Client: The target is the putative toxin-antitoxin system toxin component, PIN family, from a Candidatus Bathyarchaeota archaeon.

Target sequence: MKPRLVVDTNVLLSGIFFEKGNEAQVLKLVLEDRVGLLASLETLEELRETLARPKFHLSPPMSLAMFQAILGKCEVVLNTTEAEIRCRDKDDQKFLDCAHTGRADYLVTGDPDLLDMRQVGRTRILRAAELIRELKENGTRKRSDQGSLPKLKPSVREKHDRFD

Starting minibinder: MSPEDALKLIRLWFRLASEEGLSLEEFGDRMKGEDPELIRSFRRFALENGMSPEDFAEFVRMQFGVDVPVN

Co-folded model of the target and the binder:
């Protein structure tokens, strides 16, 4: 069964601009339809606005082309409802709400505030690296997986600011 | 041009700008000014990395607003 992800905006942007790394692998899986990408109107609007920011230097037609490529892979979640647990960062709540309403398996992010929550409802919150590792293990050891999810280790808090 | 090819060209642009010691703004200004040495270097870099001349020309037009020869 194909995993269904909510992916935060910075992970998607990192995947677009940096070929090396787990974020690029997540984006590759999305484009190859190996995972489902969930998005809401709110998360899509953030993606569109962020791709258009001057610091990324994309022309308007290039920014639109990238947005349309990702939008074309999205399952759009409508009428989002607030997740049962609120994130401290108001700007990140939209990803939790999208994951809650869409019944996502994973929320992929580098944001320490989201990562510190570990799991909300059925949605596990993890870094791109951890997602890639989990998908490889599930693909090779599917019949031995008894439904327990590995506990994520605490990580050093880091900002996702790779774009200056 | 496919989304995958657009991604590759964006990444090649960023990589070449870094290797040349240019900010993306400086790179863009020189491309818009049709600097023949930079255009030739970027084209060579793109073709060496598997991009077609048609995709390169389309990218340069879309990103920098410049028409370059396909051949």
């Amino acid at each position: 069964m194909k995993p269904r992800l909510v992916v935060d905006t910075n992970v998607l942007l990192s995947g677009i601009f940096f070929e090396k790394g787990n974020e690029a692998q997540v984006l590759k899986l999305v484009l190859e339809d190996r995972v489902g990408l969930l998005a809401s109107l709110e998360t899509l609007e953030e993606l569109r606005e962020t791709l258009a920011r001057p610091k990324f230097h994309l022309s308007p037609p290039m920014s639109l082309a990238m947005f349309q490529a990702i939008l074309g892979k999205c399952e759009v979640v409508l009428n989002t409802t607030e997740a049962e647990i609120r994130c401290r960062d108001k700007d990140d709540q939209k990803f939790l709400d999208c994951a809650h309403t869409g019944r996502a398996d994973y929320l992929v992010t580098g944001d320490p505030d989201l990562l510190d929550m570990r799991q909300v409802g059925r949605t596990r919150i993890l870094r791109a690296a951890e997602l890639i590792r989990e998908l490889k293990e599930n693909g090779t050891r599917k019949r031995s997986d008894q439904g327990s999810l590995p506990k994520l280790k605490p990580s050093v808090r880091e900002k996702h600011d790779r774009f200056d | 041009m496919s989304p995958e090819d657009a991604l590759k060209l964006i990444r090649l642009w960023f990589r070449l700008a870094s290797e040349e010691g240019l900010s993306l703004e400086e790179f863009g200004d020189r491309m818009k000014g049709e600097d023949p040495e930079l255009i030739r270097s970027f084209r060579r870099f793109a073709l060496e990395n598997g991009m077609s001349p048609e995709d390169f020309a389309e990218f340069v037009r879309m990103q920098f607003g410049v028409d370059v020869p396909v051949n």

Consultant: All structures and binding outcomes here are computed predictions, not laboratory measurements.

Client: The first trial is M62→E. Binder M62 rests against target P61 and M62, and its backbone hydrogen-bonds to target S59. Is the variant predicted to improve on the starting design?

Consultant: No, it is a predicted step backward. The backbone bond survives but the packing goes, probably because a charged glutamate suits that nonpolar patch poorly.

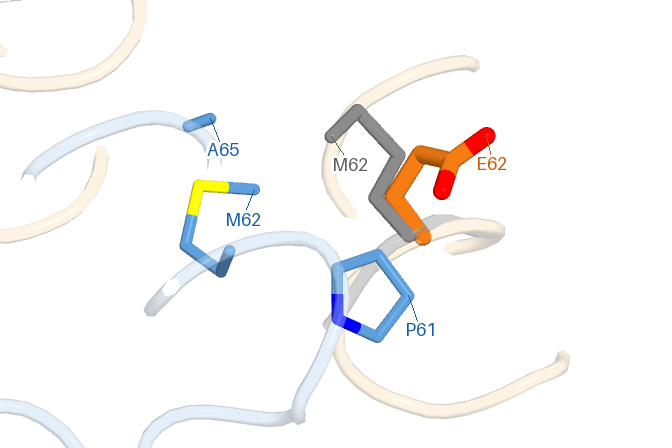
M62→E, with the old side chain gray, the new one orange, and target P61, M62 and A65 blue. The close-ups each come from a single predicted structure, whose polar contacts are dashed; the text follows the consensus of the predictions, so the two can differ.

Client: In A6→Y/R11→W/M62→Y, A6 only grazes target M66, while R11 bonds to the target's G15 and I16 backbone and lies against E19. How does this stack up against the start?

Consultant: Behind it in predicted binding. Y6 meets target M62 and A65, W11 keeps the backbone bonds and adds target A24 and K28, and Y62 keeps methionine's contacts. Binder L7 loses target M66, so the extra bulk may unseat helix 1, though no single mutation can be blamed.

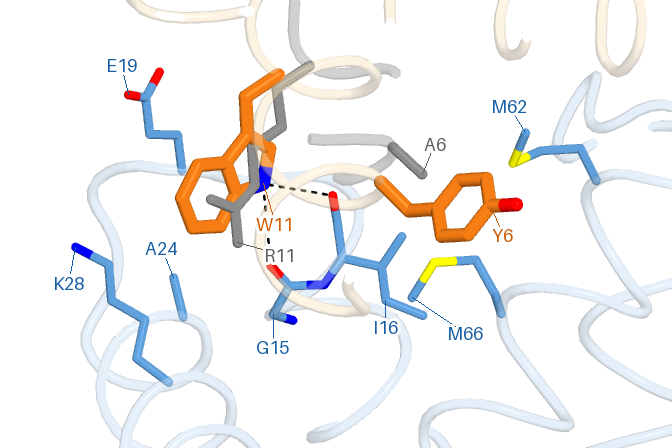
R11→W and A6→Y beside target G15, I16, E19, A24, K28, M62 and M66.

Client: E4→L/R11→Y/F59→Y replaces that arginine along with E4, which skims target L31, and F59, which leans on target M62. Would it outcompete the start?

Consultant: No, it is expected to lose badly. The binder cannot be placed reliably, so contacts cannot explain why.

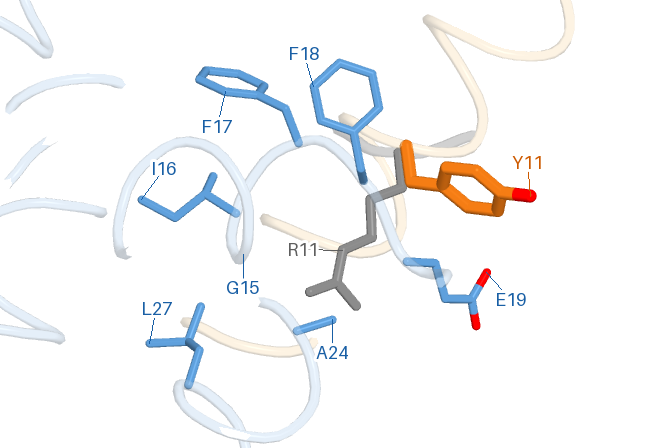
R11→Y overlaid on the earlier design's pose, near target G15 through E19, A24 and L27.

Client: Binder W13 sits against target H57. Is W13→Y predicted to be an improvement?

Consultant: Yes, it improves predicted binding and is carried forward. Y13 hydrogen-bonds to the backbone of target H57. Loops often leave backbone groups available, and tyrosine's hydroxyl seems well placed to reach this one.

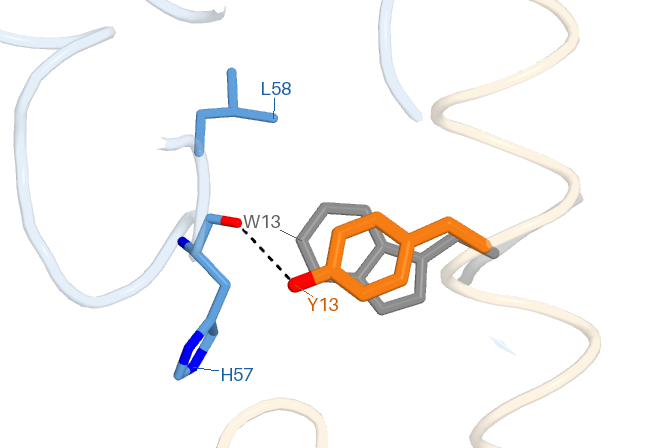
W13→Y beside target H57 and L58.

Client: R11→V/F14→L/R15→Y changes the arginine bonded to target G15 and I16, the ring against target F17, and a residue now just brushing target E19. How does it compare with the best design so far?

Consultant: Far behind in the predictions, with no dependable bound arrangement. Losing both a hydrogen-bonding side chain and the ring at 14 may be costly, but the effects cannot be separated.

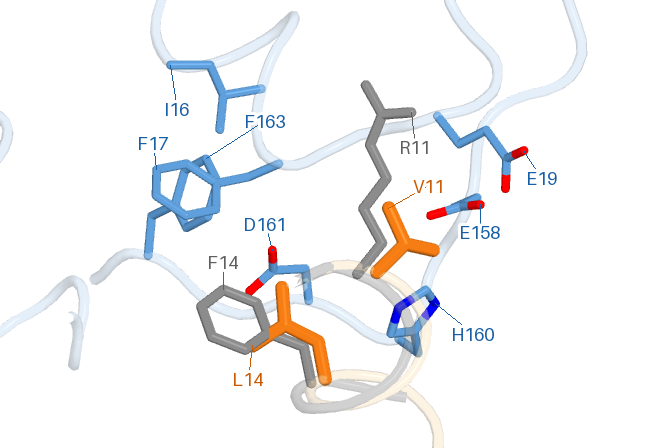
R11→V and F14→L overlaid on the earlier design's pose, with target residues including I16, F17 and E19.

Client: Binder A6 hardly reaches target M62 and M66. Would A6→F outcompete the best design so far?

Consultant: No, it is predicted to lose, although F6 settles against target M62 and A65. A large ring may fit awkwardly beside that helix, so added contact need not mean a better fit.

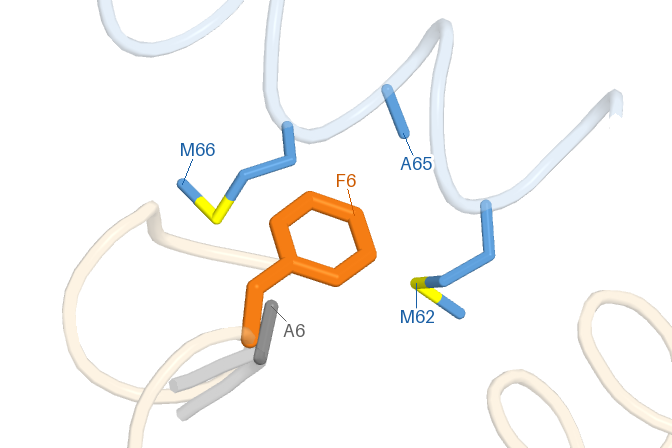
A6→F beside target M62, A65 and M66.

Client: Binder P3 touches target A69. Is P3→Y expected to be an improvement?

Consultant: No, predicted binding worsens. Y3 contacts target L31, A69 and K73 and bonds to the L31 backbone, which doesn't explain the decline. Proline may help by shaping the start of helix 1.

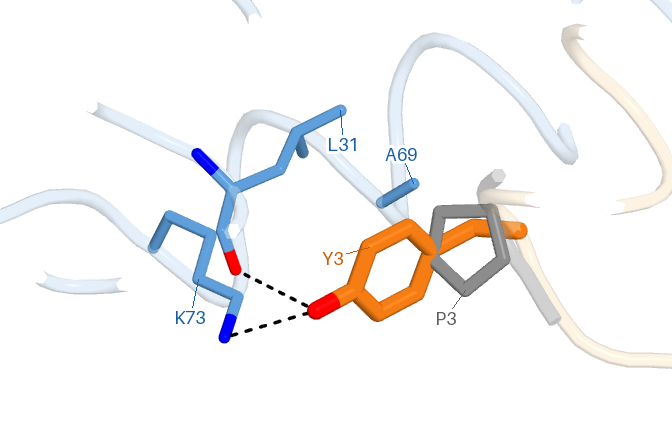
P3→Y beside target L31, A69 and K73.

Client: E4→D shortens a side chain that only skims target L31. How does it stack up?

Consultant: Roughly level in predicted binding, so E4 stays. D4 is just as marginal against target L31, and with the charge preserved, little seems to change.

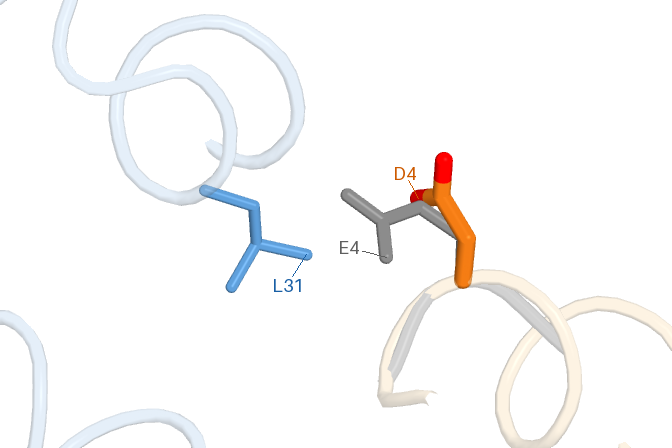
E4→D beside target L31.

Client: Binder I10 nestles among target F17, L58, M62 and M66. Would I10→L outcompete the best design so far?

Consultant: No, it is expected to lose. L10 keeps only target L58. Binder L7 also loses target L27 and M66, and Y13 loses its hydrogen bond. Both isomers are hydrophobic, so isoleucine's branching near the backbone probably makes the difference.

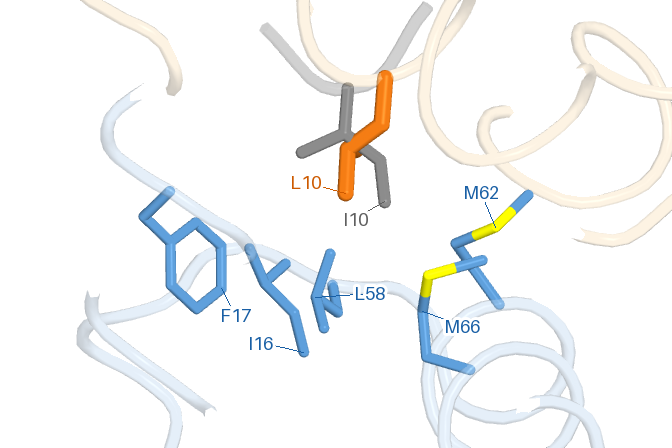
I10→L among target I16, F17, L58, M62 and M66.

Client: Binder F14 lies against target F17. Is F14→Y predicted to be an improvement?

Consultant: Yes, a predicted improvement, and it joins Y13 in the best design so far. Y14 keeps target F17, adds F18 and bonds to the target's F56 backbone. The hydroxyl apparently supplies a polar anchor without sacrificing aromatic packing.

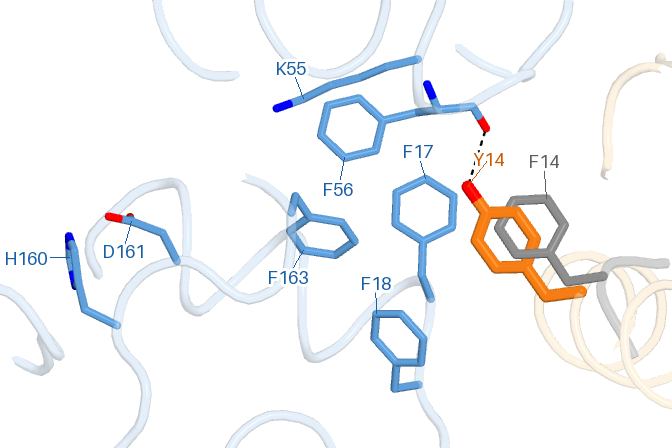
F14→Y with target residues including F17, F18, K55 and F56.

Client: Binder Q63 bonds to the backbone of target H57 and S59 and contacts target L58, S59 and M62. Where does Q63→T stand?

Consultant: Far behind in predicted binding, and its placement is uncertain. Threonine is probably too short to span that loop as glutamine's amide does.

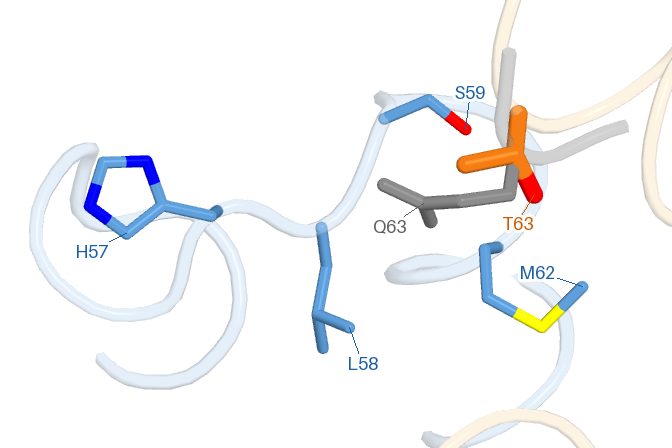
Q63→T beside target H57, L58, S59 and M62.

Client: Binder R11 still bonds to target G15 and I16, and touches target F17 and E19. Would R11→H outcompete the best design so far?

Consultant: Plausibly not; they are modelled as evenly matched, so R11 stays. H11 keeps those contacts and adds target F18. This suggests that a long, positive side chain is not essential here.

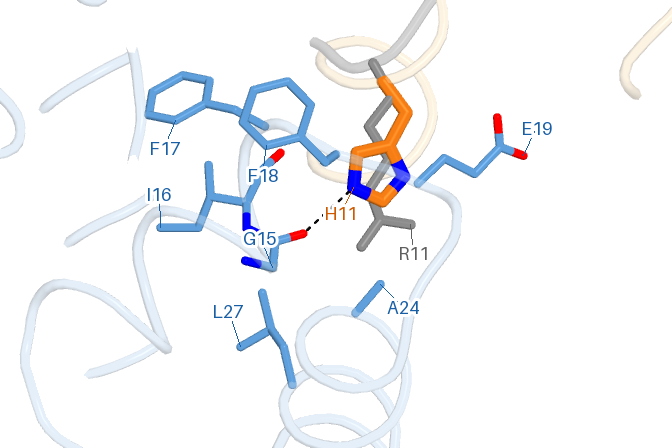
R11→H beside target G15 through E19, A24 and L27.

Client: Binder F59 leans on target M62. Is F59→Y predicted to be an improvement?

Consultant: No, the predictions are roughly equal, and F59 stays. Y59 holds the same contact, so the ring may be what counts. Y13's hydrogen bond and Q63's packing against target S59 drop out without an evident penalty.

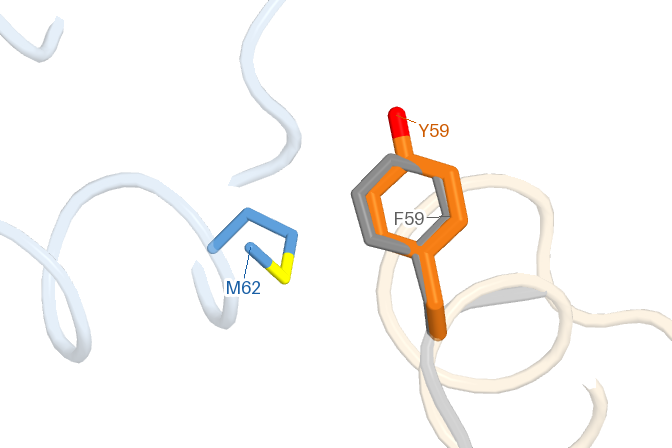
F59→Y beside target M62.

Client: In A6→E/R11→H/R15→N, A6 grazes target M62, R11 holds the target's G15 and I16 backbone, and R15 forms a salt bridge with target E19. How does the variant stack up?

Consultant: Ahead in predicted binding, so all three mutations are carried forward. E6 lightly brushes target A65, M66 and A69, H11 keeps the backbone bonds and adds target F18, and N15 hydrogen-bonds to target E19. Binder E4 now rests on target L31. Since R11→H alone is level, the gain probably involves the other mutations or the combination.

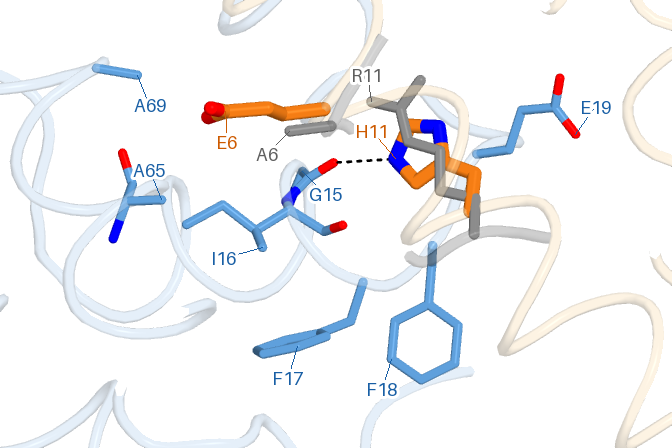
R11→H and A6→E beside target G15 through E19, A65 and A69.

Client: Binder Y13 bonds to the backbone of target H57. Would Y13→T outcompete this new design?

Consultant: No, it is predicted to lose by a wide margin. T13 makes no lasting target contact, presumably for lack of reach. Binder Q63 gains a hydrogen bond to target S59 but stops packing there, while I10 loses target M66 and H11 loses target F18.

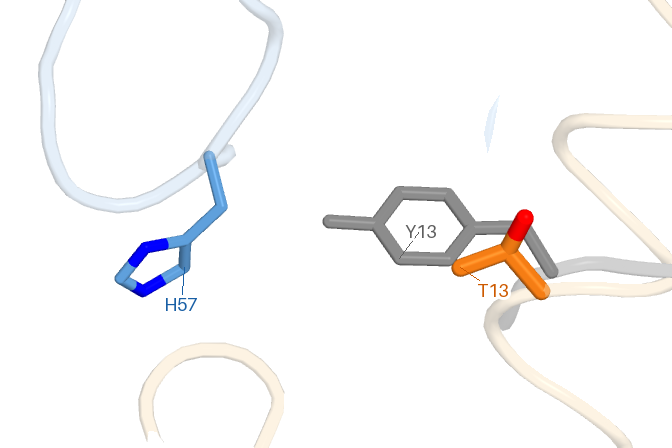
Y13→T beside target H57.

Client: In Y14→N/L24→M/M62→Q, Y14 engages target F17, F18 and F56, L24 touches target H57, and binder M62 meets target S59, P61 and M62. Is an improvement predicted?

Consultant: No, a large predicted step backward, with no trustworthy bound structure. Replacing a ring and a methionine with polar amides may strip away hydrophobic packing, but no mutation is isolated here.

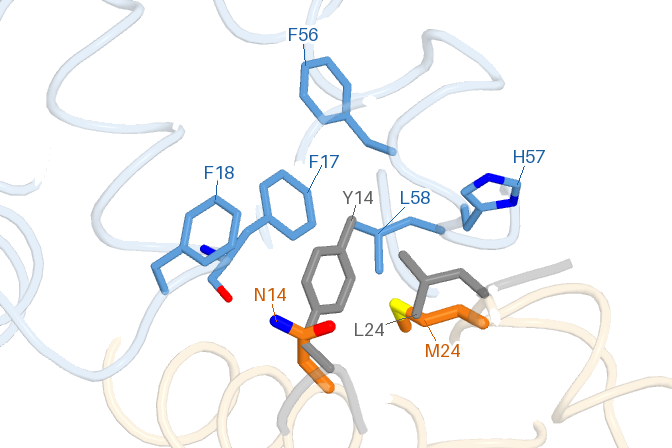
Y14→N and L24→M overlaid on the earlier design's pose, near target F17, F18, F56, H57 and L58.

Client: Binder I10 now touches target I16 as well as F17, L58, M62 and M66. How does I10→L fare in this setting?

Consultant: Behind again in predicted binding. L10 keeps target L58, M62 and M66 but loses I16 and F17. Binder E6 gains target M62 and L24 gains target F17, yet H11 loses target F17 and F18, and Q63 stops packing against target S59. Shape again seems to matter.

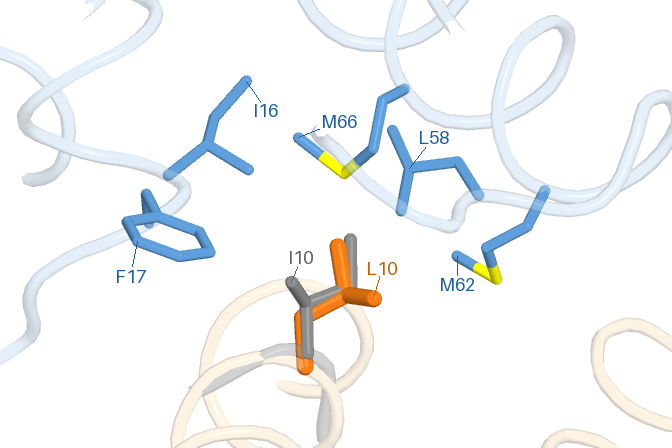
I10→L among target I16, F17, L58, M62 and M66.

Client: Binder E25, in helix 2, scarcely reaches target H57. Would E25→T outcompete the best design so far?

Consultant: Plausibly not; the predictions look evenly matched, and E25 stays. T25 remains at the fringe, which probably explains the tolerance. Binder Y14 picks up target F163 without clear benefit.

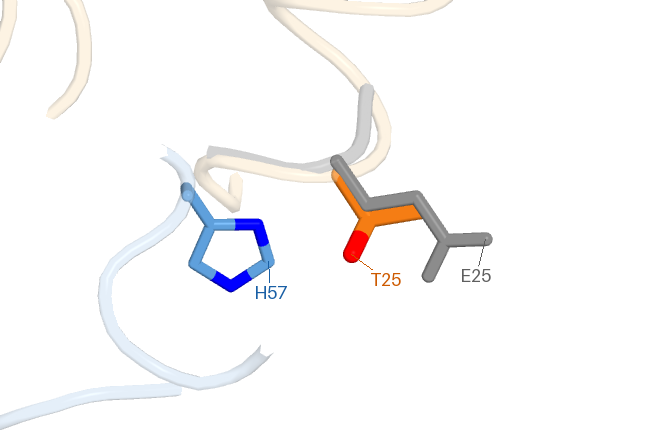
E25→T beside target H57.

Client: In E6→A/H11→R/Y14→R, E6 brushes target A65, M66 and A69, H11 engages target G15 through E19, and Y14 links target F17 and F18 to F56. Is this predicted to be an improvement?

Consultant: No, predicted binding falls. A6 stays marginal, R11 keeps the backbone bonds, and R14 retains only target F17. Binder L7 gains target M66, but E4, I10 and N15 lose target L31, I16 and E19, respectively. Losing tyrosine's ring and hydroxyl is a plausible cause, though the reversions may contribute.

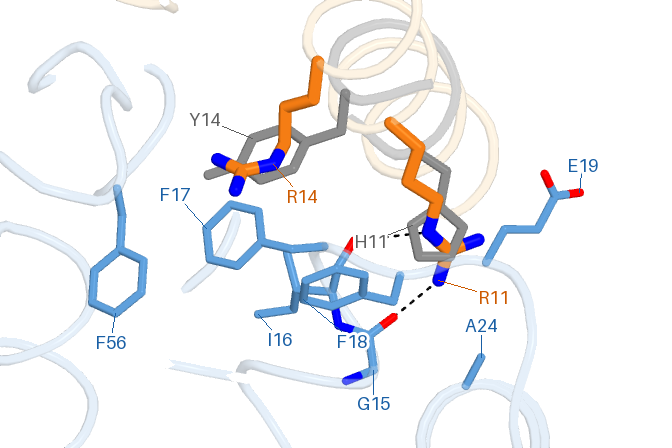
H11→R and Y14→R beside target G15 through E19, A24 and F56.

Client: Which design is best overall?

Consultant: The one carrying A6→E/R11→H/W13→Y/F14→Y/R15→N. It is predicted to bind far better than the start, with a confidently modelled interface.

Its sequence: MSPEDELKLIHLYYNLASEEGLSLEEFGDRMKGEDPELIRSFRRFALENGMSPEDFAEFVRMQFGVDVPVN

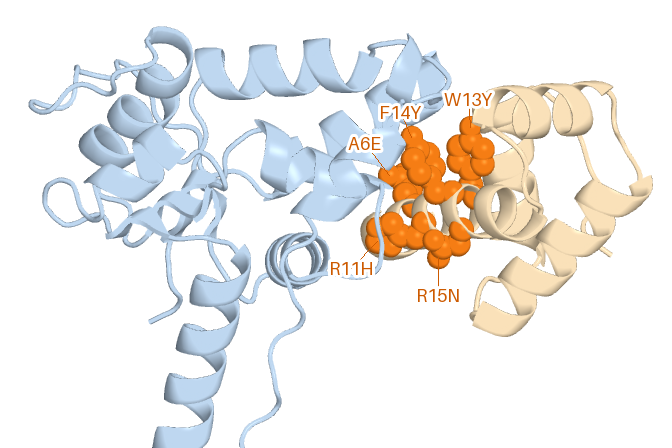
The whole final complex, with the target pale blue, the binder pale orange, and side chains that differ from the start as orange spheres.

Client: What does this target want from a binder?

Consultant: The predictions favor a closely fitted hydrophobic center bordered by hydrogen bonds to the target's backbone. On binder helix 1, L7 covers target I16, L27 and L31, and isoleucine at 10 fits among target I16, F17, L58, M62 and M66. Tyrosines at 13 and 14 reach the backbone of target H57 and F56, and each improves predicted binding as a single mutation. Histidine or arginine at 11 serves the target's G15 and I16 backbone, while E6 and N15 have support only as a set with H11.

On binder helix 4, the predictions favor glutamine at 63 for the target's H57 to S59 loop, methionine at 62 against target P61 and M62, and phenylalanine or tyrosine at 59. Binder positions 4 and 25 tolerate aspartate and threonine, respectively.

They disfavor large rings at 3 and 6, leucine at 10, glutamate at 62 and, especially, threonine at 13 or 63. Every variant lacking the ring at 14 is also predicted to bind worse, though each carries other mutations. Shape and reach appear to matter more than simply touching more of the target.